Mutations in a minibinder against a mycobacterial GPP34 family phosphoprotein

A phenylalanine on a loop of the target, a GPP34 family phosphoprotein from Mycobacteriaceae, is the landmark of this site. With the leucine and proline on either side, it makes a hydrophobic patch on a surface otherwise rich in arginine and lysine. All structures and binding effects described here are computed, and none has been measured.

Target sequence: MPQIAEDLLLLLLNNASGRPLLDKNRRSQALAAAIVLDLALAQRVRPATHGEPAKAGHLLVLQAPDIGDPVLDRAIHRLRRRPMDPAEAITKVGRGVNSQMLHRLEITGDIHTVRMGNRLFPEKYWPVTNNERANAVRQGVTDALFHYTAPSPSTAAIIAVLHGVNGFDAILSLDPVGKQQVSRWSQTIADGGWAAQTRDNRGPAVNLAVTAAVIAAALHSMN

Starting binder sequence: SNFKLAFDELISNPDVRYVADAVEDLINKLLDKNIKTEKQAKEFKKKYIKIIKKAKEEELDFEDFMEDFMKFMYSFFGKDKKQFEFFEEFLQ

Co-folded model of the target and the binder:
Amino acid sequence: MPQIAEDLLLLLLNNASGRPLLDKNRRSQALAAAIVLDLALAQRVRPATHGEPAKAGHLLVLQAPDIGDPVLDRAIHRLRRRPMDPAEAITKVGRGVNSQMLHRLEITGDIHTVRMGNRLFPEKYWPVTNNERANAVRQGVTDALFHYTAPSPSTAAIIAVLHGVNGFDAILSLDPVGKQQVSRWSQTIADGGWAAQTRDNRGPAVNLAVTAAVIAAALHSMN
Amino acid sequence: SNFKLAFDELISNPDVRYVADAVEDLINKLLDKNIKTEKQAKEFKKKYIKIIKKAKEEELDFEDFMEDFMKFMYSFFGKDKKQFEFFEEFLQ
Repeated sequence: MPQIAEDLLLLLLNNASGRPLLDKNRRSQALAAAIVLDLALAQRVRPATHGEPAKAGHLLVLQAPDIGDPVLDRAIHRLRRRPMDPAEAITKVGRGVNSQMLHRLEITGDIHTVRMGNRLFPEKYWPVTNNERANAVRQGVTDALFHYTAPSPSTAAIIAVLHGVNGFDAILSLDPVGKQQVSRWSQTIADGGWAAQTRDNRGPAVNLAVTAAVIAAALHSMN
Repeated sequence: SNFKLAFDELISNPDVRYVADAVEDLINKLLDKNIKTEKQAKEFKKKYIKIIKKAKEEELDFEDFMEDFMKFMYSFFGKDKKQFEFFEEFLQ
């Protein structure tokens, strides 16, 4: 399942109002990036390195049968034709991604949809139903950033994506000291520093960390 | 008609279907009250189909679709006082 993308979207929904916190452009990029990182954790995507036929940093998709997850398989199908520049990959995966992921969280029961407005101009918002999961995601991020707790792979990926889109102001209320602390530590996490602390999970976690660094850089260049 | 068939795949989305039903009702009322001519209704349908095709080609989510649609709707009624009053009453 696309755990990184699901947890990120829960984090990007205002718990009181159920409205998205980050502007649509950055939210789409962030969710697309998170789905790519879910594929990296599943070892279905990795960046090319020096000496390969593909340009270093271009994303490669492992040729294998579909995973059986509609979100992950849709992304695989969009990325598998050729090695792809990470910014292009984020763009291609990001088309329609907001509706896709909101629908996914509705199916999992983590959110529900409230419709308001009139027949021509309906308004929608998405109250969080699973507050325990949403609060756990937020706690994991704040523990890593403010208490130096080693992040889980999912939390590390979320921090790397938010660092890349400069999205922490949307989810955290910070004074200037807090902003500087978040900026420094999220950079370290985005560079993969968290993976050196987890010796028991080298293969998938290393691939996630390497891919997250590439994705965060691409997100930064797009913003 | 070709108008309805042109967005069948997009209108499988319940939110888009809800709006599409309201659009169809609006067009019928505009013609019934002689607020728009049949030529103007055809122009409306052509432009609306273009918005739908863009949403499918670019894989726009509902939020982006609604932004384009709202801009089109307000431009279509223009500054004509009678048409604007009709539009406001229809929204109620």

In the starting model, the third and fourth helices of the 92-residue binder gather around target Leu120 and Phe121, while its first helix runs past Arg115, Arg119, Pro122 and Lys124. An acidic stretch leading into the binder's third helix faces target Lys24, Arg27 and Arg78.

The first design carries Val19Trp/Met66Glu/Phe87Glu. Binder Val19 rests against target Pro122, Met66 against Phe121 and Pro122, and Phe87 against Leu120 and Phe121. Predicted binding is greatly reduced relative to the start, and the binder has no reliable placement. Burying carboxylates against a nonpolar loop is probably costly, though the bulky tryptophan may contribute too.

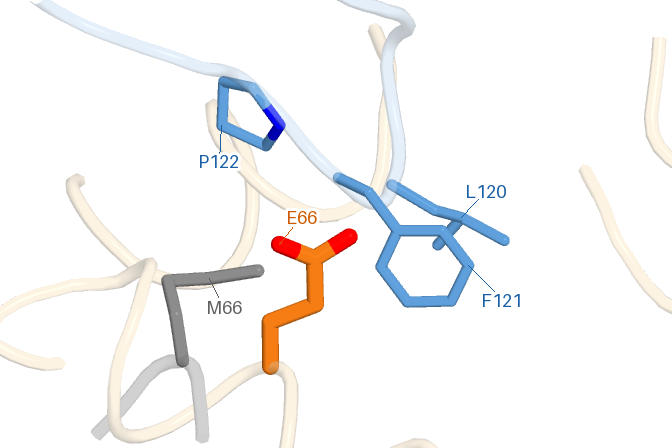
Met66Glu overlaid on the earlier pose beside target Leu120, Phe121 and Pro122, with the old side chain gray, the new one orange and target residues blue. In every panel, a dashed line is a polar contact in that particular model; the discussion ignores those that don't recur across predictions.

Asp15Gln/Glu63Pro/Phe69Gly is also made from the start. Binder Asp15 forms salt bridges with target Arg115 and Lys124, Glu63 pairs with Arg27 and touches Lys24, and Phe69 lies against Leu120 and Phe121. The modelled interface deteriorates severely, leaving no dependable pose. Lost charge pairing, lost packing and the poor helix propensity of proline and glycine are all plausible causes.

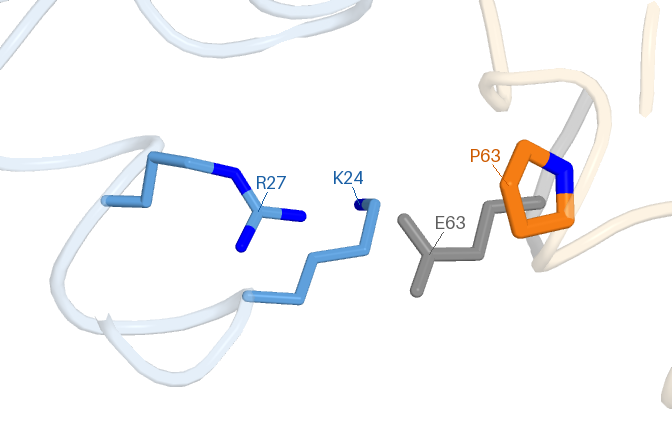
Glu63Pro overlaid on the earlier pose, with target Lys24 and Arg27.

Phe7Asp changes a binder loop residue that makes no consistent contact with the target. Predicted affinity increases, and this becomes the best design so far. The aspartate makes no consistent contact either, although binder Val23 and Met73 now reach target Leu120. Extra negative charge may suit so basic a site, but the contacts at position 7 do not explain the gain.

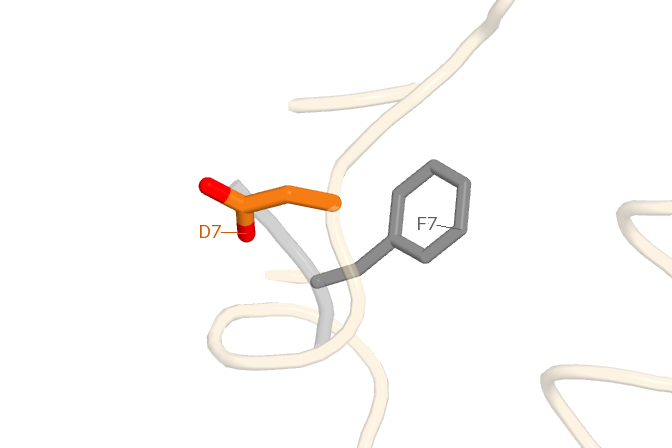
Phe7Asp with the old binder overlaid on the new pose and no target residue near enough to draw.

With Asp7 carried forward, Phe62Val alters a residue in the binder's third helix whose ring lies against target Pro122 and Lys124. The modelled interaction gets much weaker, and no convincing complex emerges. Valine is probably too short to fill the same space, and its branched beta carbon is less comfortable in a helix.

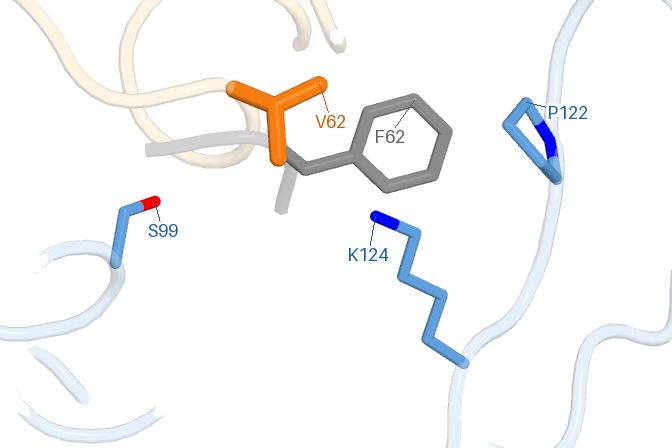
Phe62Val with target Ser99, Pro122 and Lys124.

Phe69Leu replaces a binder ring that, in the best design so far, touches target Phe121. The mutation is computed to be unfavorable. Leucine still reaches Phe121, but binder Met66 loses its contact with target Pro122. Hydrophobicity alone seems insufficient here, and a flat ring may support the surrounding packing better.

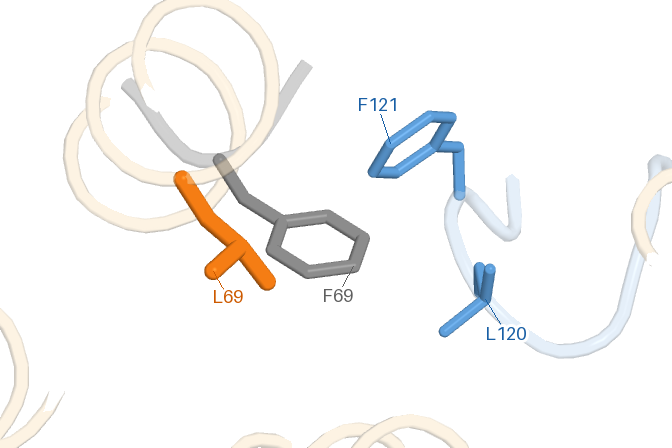
Phe69Leu beside target Leu120 and Phe121.

Next comes Tyr18Phe/Glu59Arg/Tyr74Leu. Binder Tyr18 lies against target Arg115, Arg119 and Pro122, Glu59 forms salt bridges with Arg74, Arg78 and Arg95, and Tyr74 touches Phe121. Predicted affinity decreases sharply, and the binder's position becomes uncertain. An arginine facing a cluster of arginines is the obvious suspect, but its effect cannot be separated from the loss of the tyrosines.

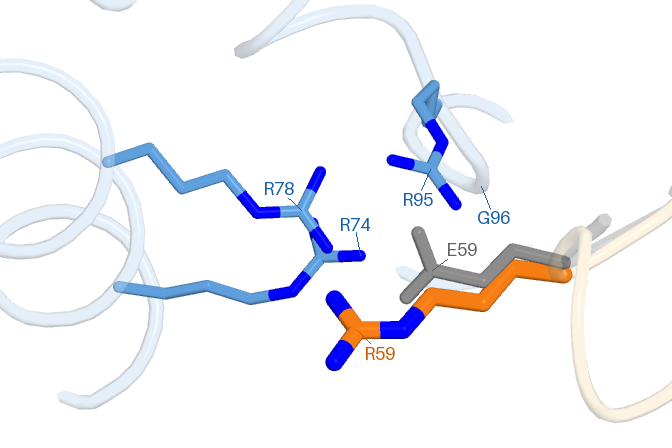
Glu59Arg overlaid on the earlier pose, with target Arg74, Arg78, Arg95 and Gly96.

Asp61Thr falls in the binder loop before the third helix. The aspartate pairs with target Lys24 and hydrogen bonds to Asn98 and Ser99, including the serine backbone. Predicted binding is strongly reduced, with no trustworthy pose to inspect. A threonine hydroxyl presumably cannot stand in for a carboxylate that both balances a charge and accepts hydrogen bonds.

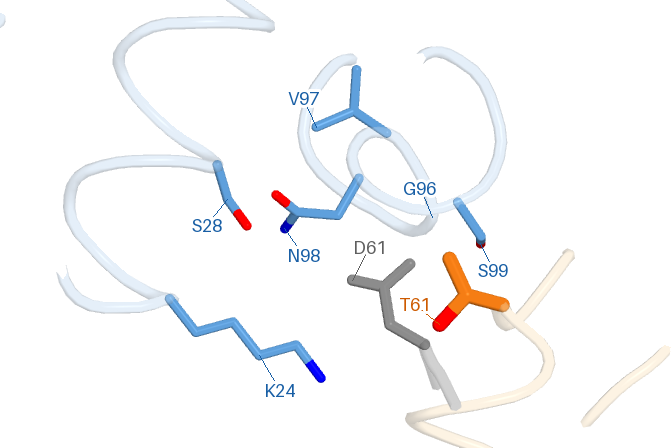
Asp61Thr with target residues including Lys24, Asn98 and Ser99.

Leu91Phe sits near the binder's C terminus, where the leucine nestles against target Asn118, Leu120 and Phe121. The modelled interface deteriorates markedly. The new ring touches target Arg119 instead, and the packing rearranges: binder Leu26 meets Leu120, and Phe84 and Glu88 meet Phe121, while Tyr18 loses Arg115 and Ala22 loses Leu120. The ring apparently does not fit the leucine's niche, and the new contacts fail to compensate.

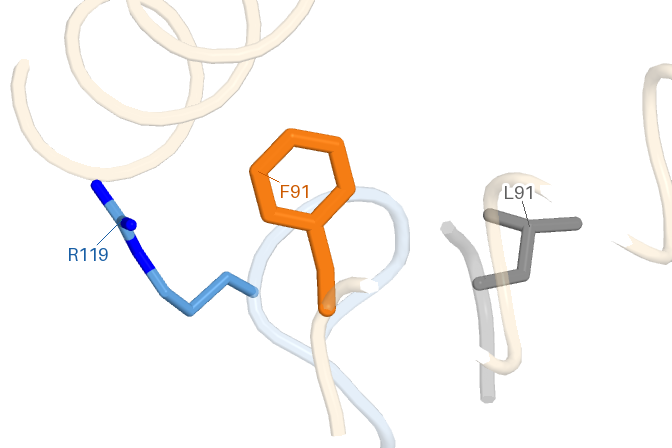
Leu91Phe beside target Arg119, with the old binder overlaid on the new pose.

Glu63Gly removes the binder side chain that forms a salt bridge with target Arg27. This is computed to be highly unfavorable, and the binder finds no well-defined position. Glycine gives up the charge pair and may also loosen the third helix. The earlier proline could likewise disturb both, so charge and backbone effects remain entangled.

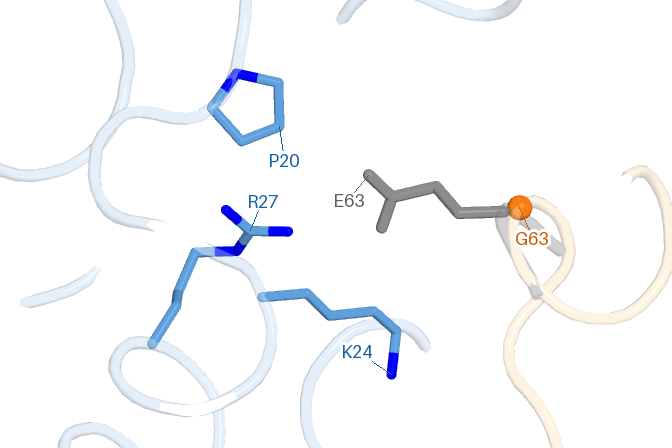
Glu63Gly with target Pro20, Lys24 and Arg27.

Ala22Trp/Glu59Tyr/Phe87Tyr involves both parts of the site. Binder Ala22 sits against target Arg119 and Leu120, Glu59 pairs with Arg74, Arg78 and Arg95, and Phe87 covers Leu120 and Phe121. The modelled interaction becomes far weaker, without a credible arrangement of the chains. Crowding at position 22, lost charge at 59 and a buried hydroxyl at 87 could each contribute.

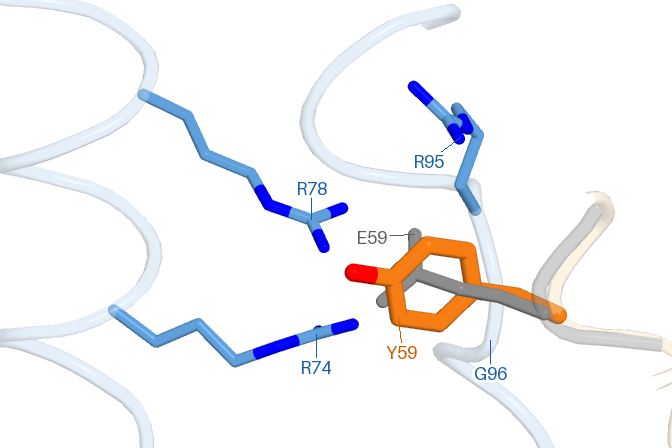
Glu59Tyr overlaid on the earlier pose, with target Arg74, Arg78, Arg95 and Gly96.

Another design combines Asp15Trp/Glu58Gln/Phe90Gln. Binder Asp15 bridges target Arg115 and Lys124, Glu58 only grazes Arg95, and Phe90 leans on Leu120. Predicted affinity decreases steeply, and the new contacts cannot be assigned. Both designs that remove Asp15 fare badly, which fits a role for its salt bridges, although neither isolates it.

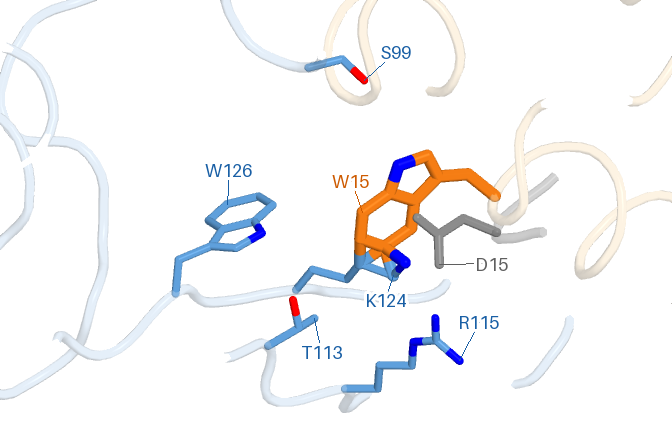
Asp15Trp with target residues including Arg115, Lys124 and Trp126.

Asp61Gln/Met66Tyr/Phe69Met changes the binder aspartate held by target Lys24, Asn98 and Ser99, the methionine on Phe121 and Pro122, and the ring on Phe121. Predicted binding is much reduced, and the pose is unresolved. This agrees with the single mutations that removed the carboxylate at 61 and the ring at 69, so it says little about tyrosine at 66.

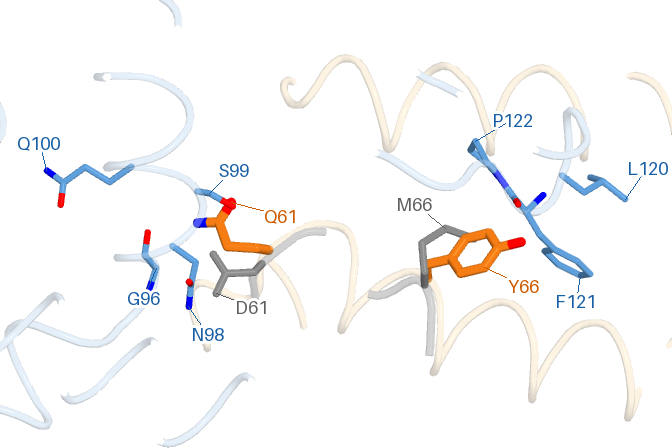
Asp61Gln and Met66Tyr overlaid on the earlier pose, with target residues including Asn98, Ser99, Phe121 and Pro122.

Ala22Val enlarges the alanine in the binder's first helix that touches target Arg119 and Leu120. The computed effect is strongly unfavorable, with no settled binding mode. The helix probably approaches the target loop too closely to admit even valine, which would also fit the result of the design carrying tryptophan here.

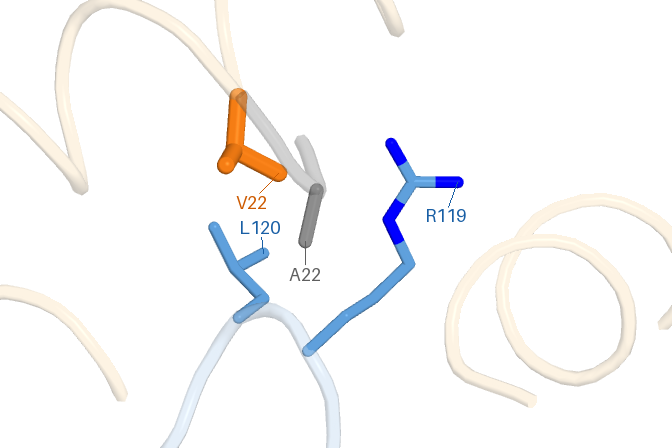
Ala22Val beside target Arg119 and Leu120.

Phe69His, still on the Phe7Asp background, replaces the binder ring that rests on target Phe121. The modelled interface improves, making this the best design so far. Histidine keeps the Phe121 contact and adds a hydrogen bond to the backbone of target Leu120. It likely works by combining a flat ring with a polar edge, which leucine, methionine and glycine all lack.

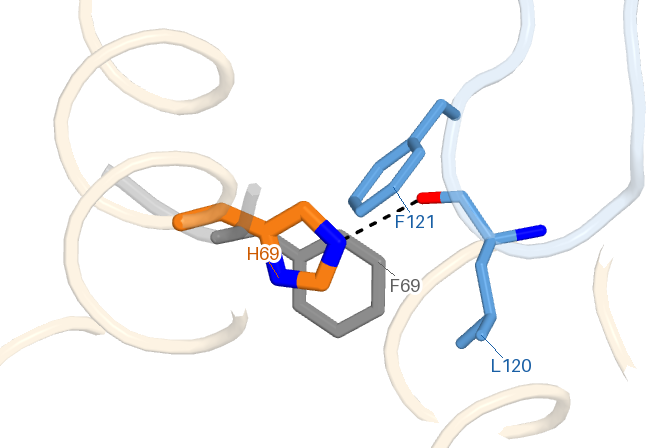
Phe69His beside target Leu120 and Phe121.

Ala55Phe/Leu60Asn/Met70Arg is added to the design carrying Asp7 and His69. Binder Ala55 and Leu60 have no persistent target contact, while Met70 touches target Phe121. Predicted binding is improved, and the mutations are kept. Phe55 stays off the interface, Asn60 brushes target Arg95 and Gly96, and Arg70 lies against Phe121, possibly making a cation–pi interaction. Elsewhere, binder Glu58 gains a backbone hydrogen bond to target Arg95, Glu63 touches Lys24, and Lys29 no longer sits near the like charge of Arg119. Binder Glu59, however, loses its backbone hydrogen bond with Gly96, and Phe62 leaves Pro122. No single mutation can be credited with the net gain.

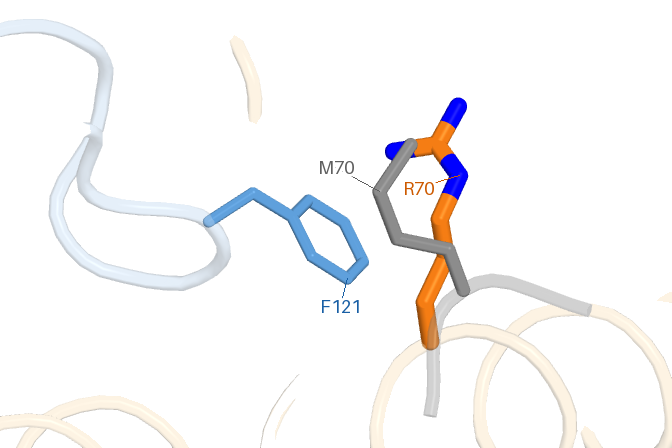
Met70Arg beside target Phe121.

The best design overall is therefore Phe7Asp/Ala55Phe/Leu60Asn/Phe69His/Met70Arg. Its predicted binding is greatly improved over the start, and its interface is modelled with confidence.

Final binder sequence: SNFKLADDELISNPDVRYVADAVEDLINKLLDKNIKTEKQAKEFKKKYIKIIKKFKEEENDFEDFMEDHRKFMYSFFGKDKKQFEFFEEFLQ

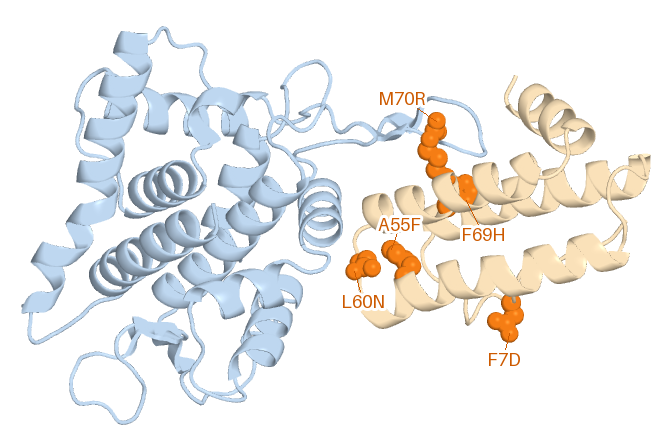
The final complex, with the target pale blue, the binder pale orange and side chains that differ from the start as orange spheres.

The predictions favor a binder that fits a largely hydrophobic cradle closely around target Leu120, Phe121 and Pro122. Binder Tyr18, Val19, Val23, Met66, Met73, Tyr74, Phe87 and Phe90 line it, though none is tested alone. Single mutations point to a small alanine at 22, leucine rather than phenylalanine at 91, and phenylalanine rather than valine at 62, beside target Lys124. At 69 the preferred residue is histidine, which can both pack and hydrogen bond to the loop backbone, and arginine is accommodated at 70.

Around that cradle, the predictions favor acidic side chains facing the target's basic ones. Binder Asp61, at target Lys24, Asn98 and Ser99, and Glu63, at Arg27, have the most direct support. Binder Asp15, at target Arg115 and Lys124, and Glu59, at Arg78, are supported only by combined mutations, while aspartate at 7 is favored without a steady contact. The changes to avoid are extra bulk where the fit is already close, loss or reversal of these negative charges, and probably also carboxylates against the hydrophobic loop and glycine or proline in the third helix.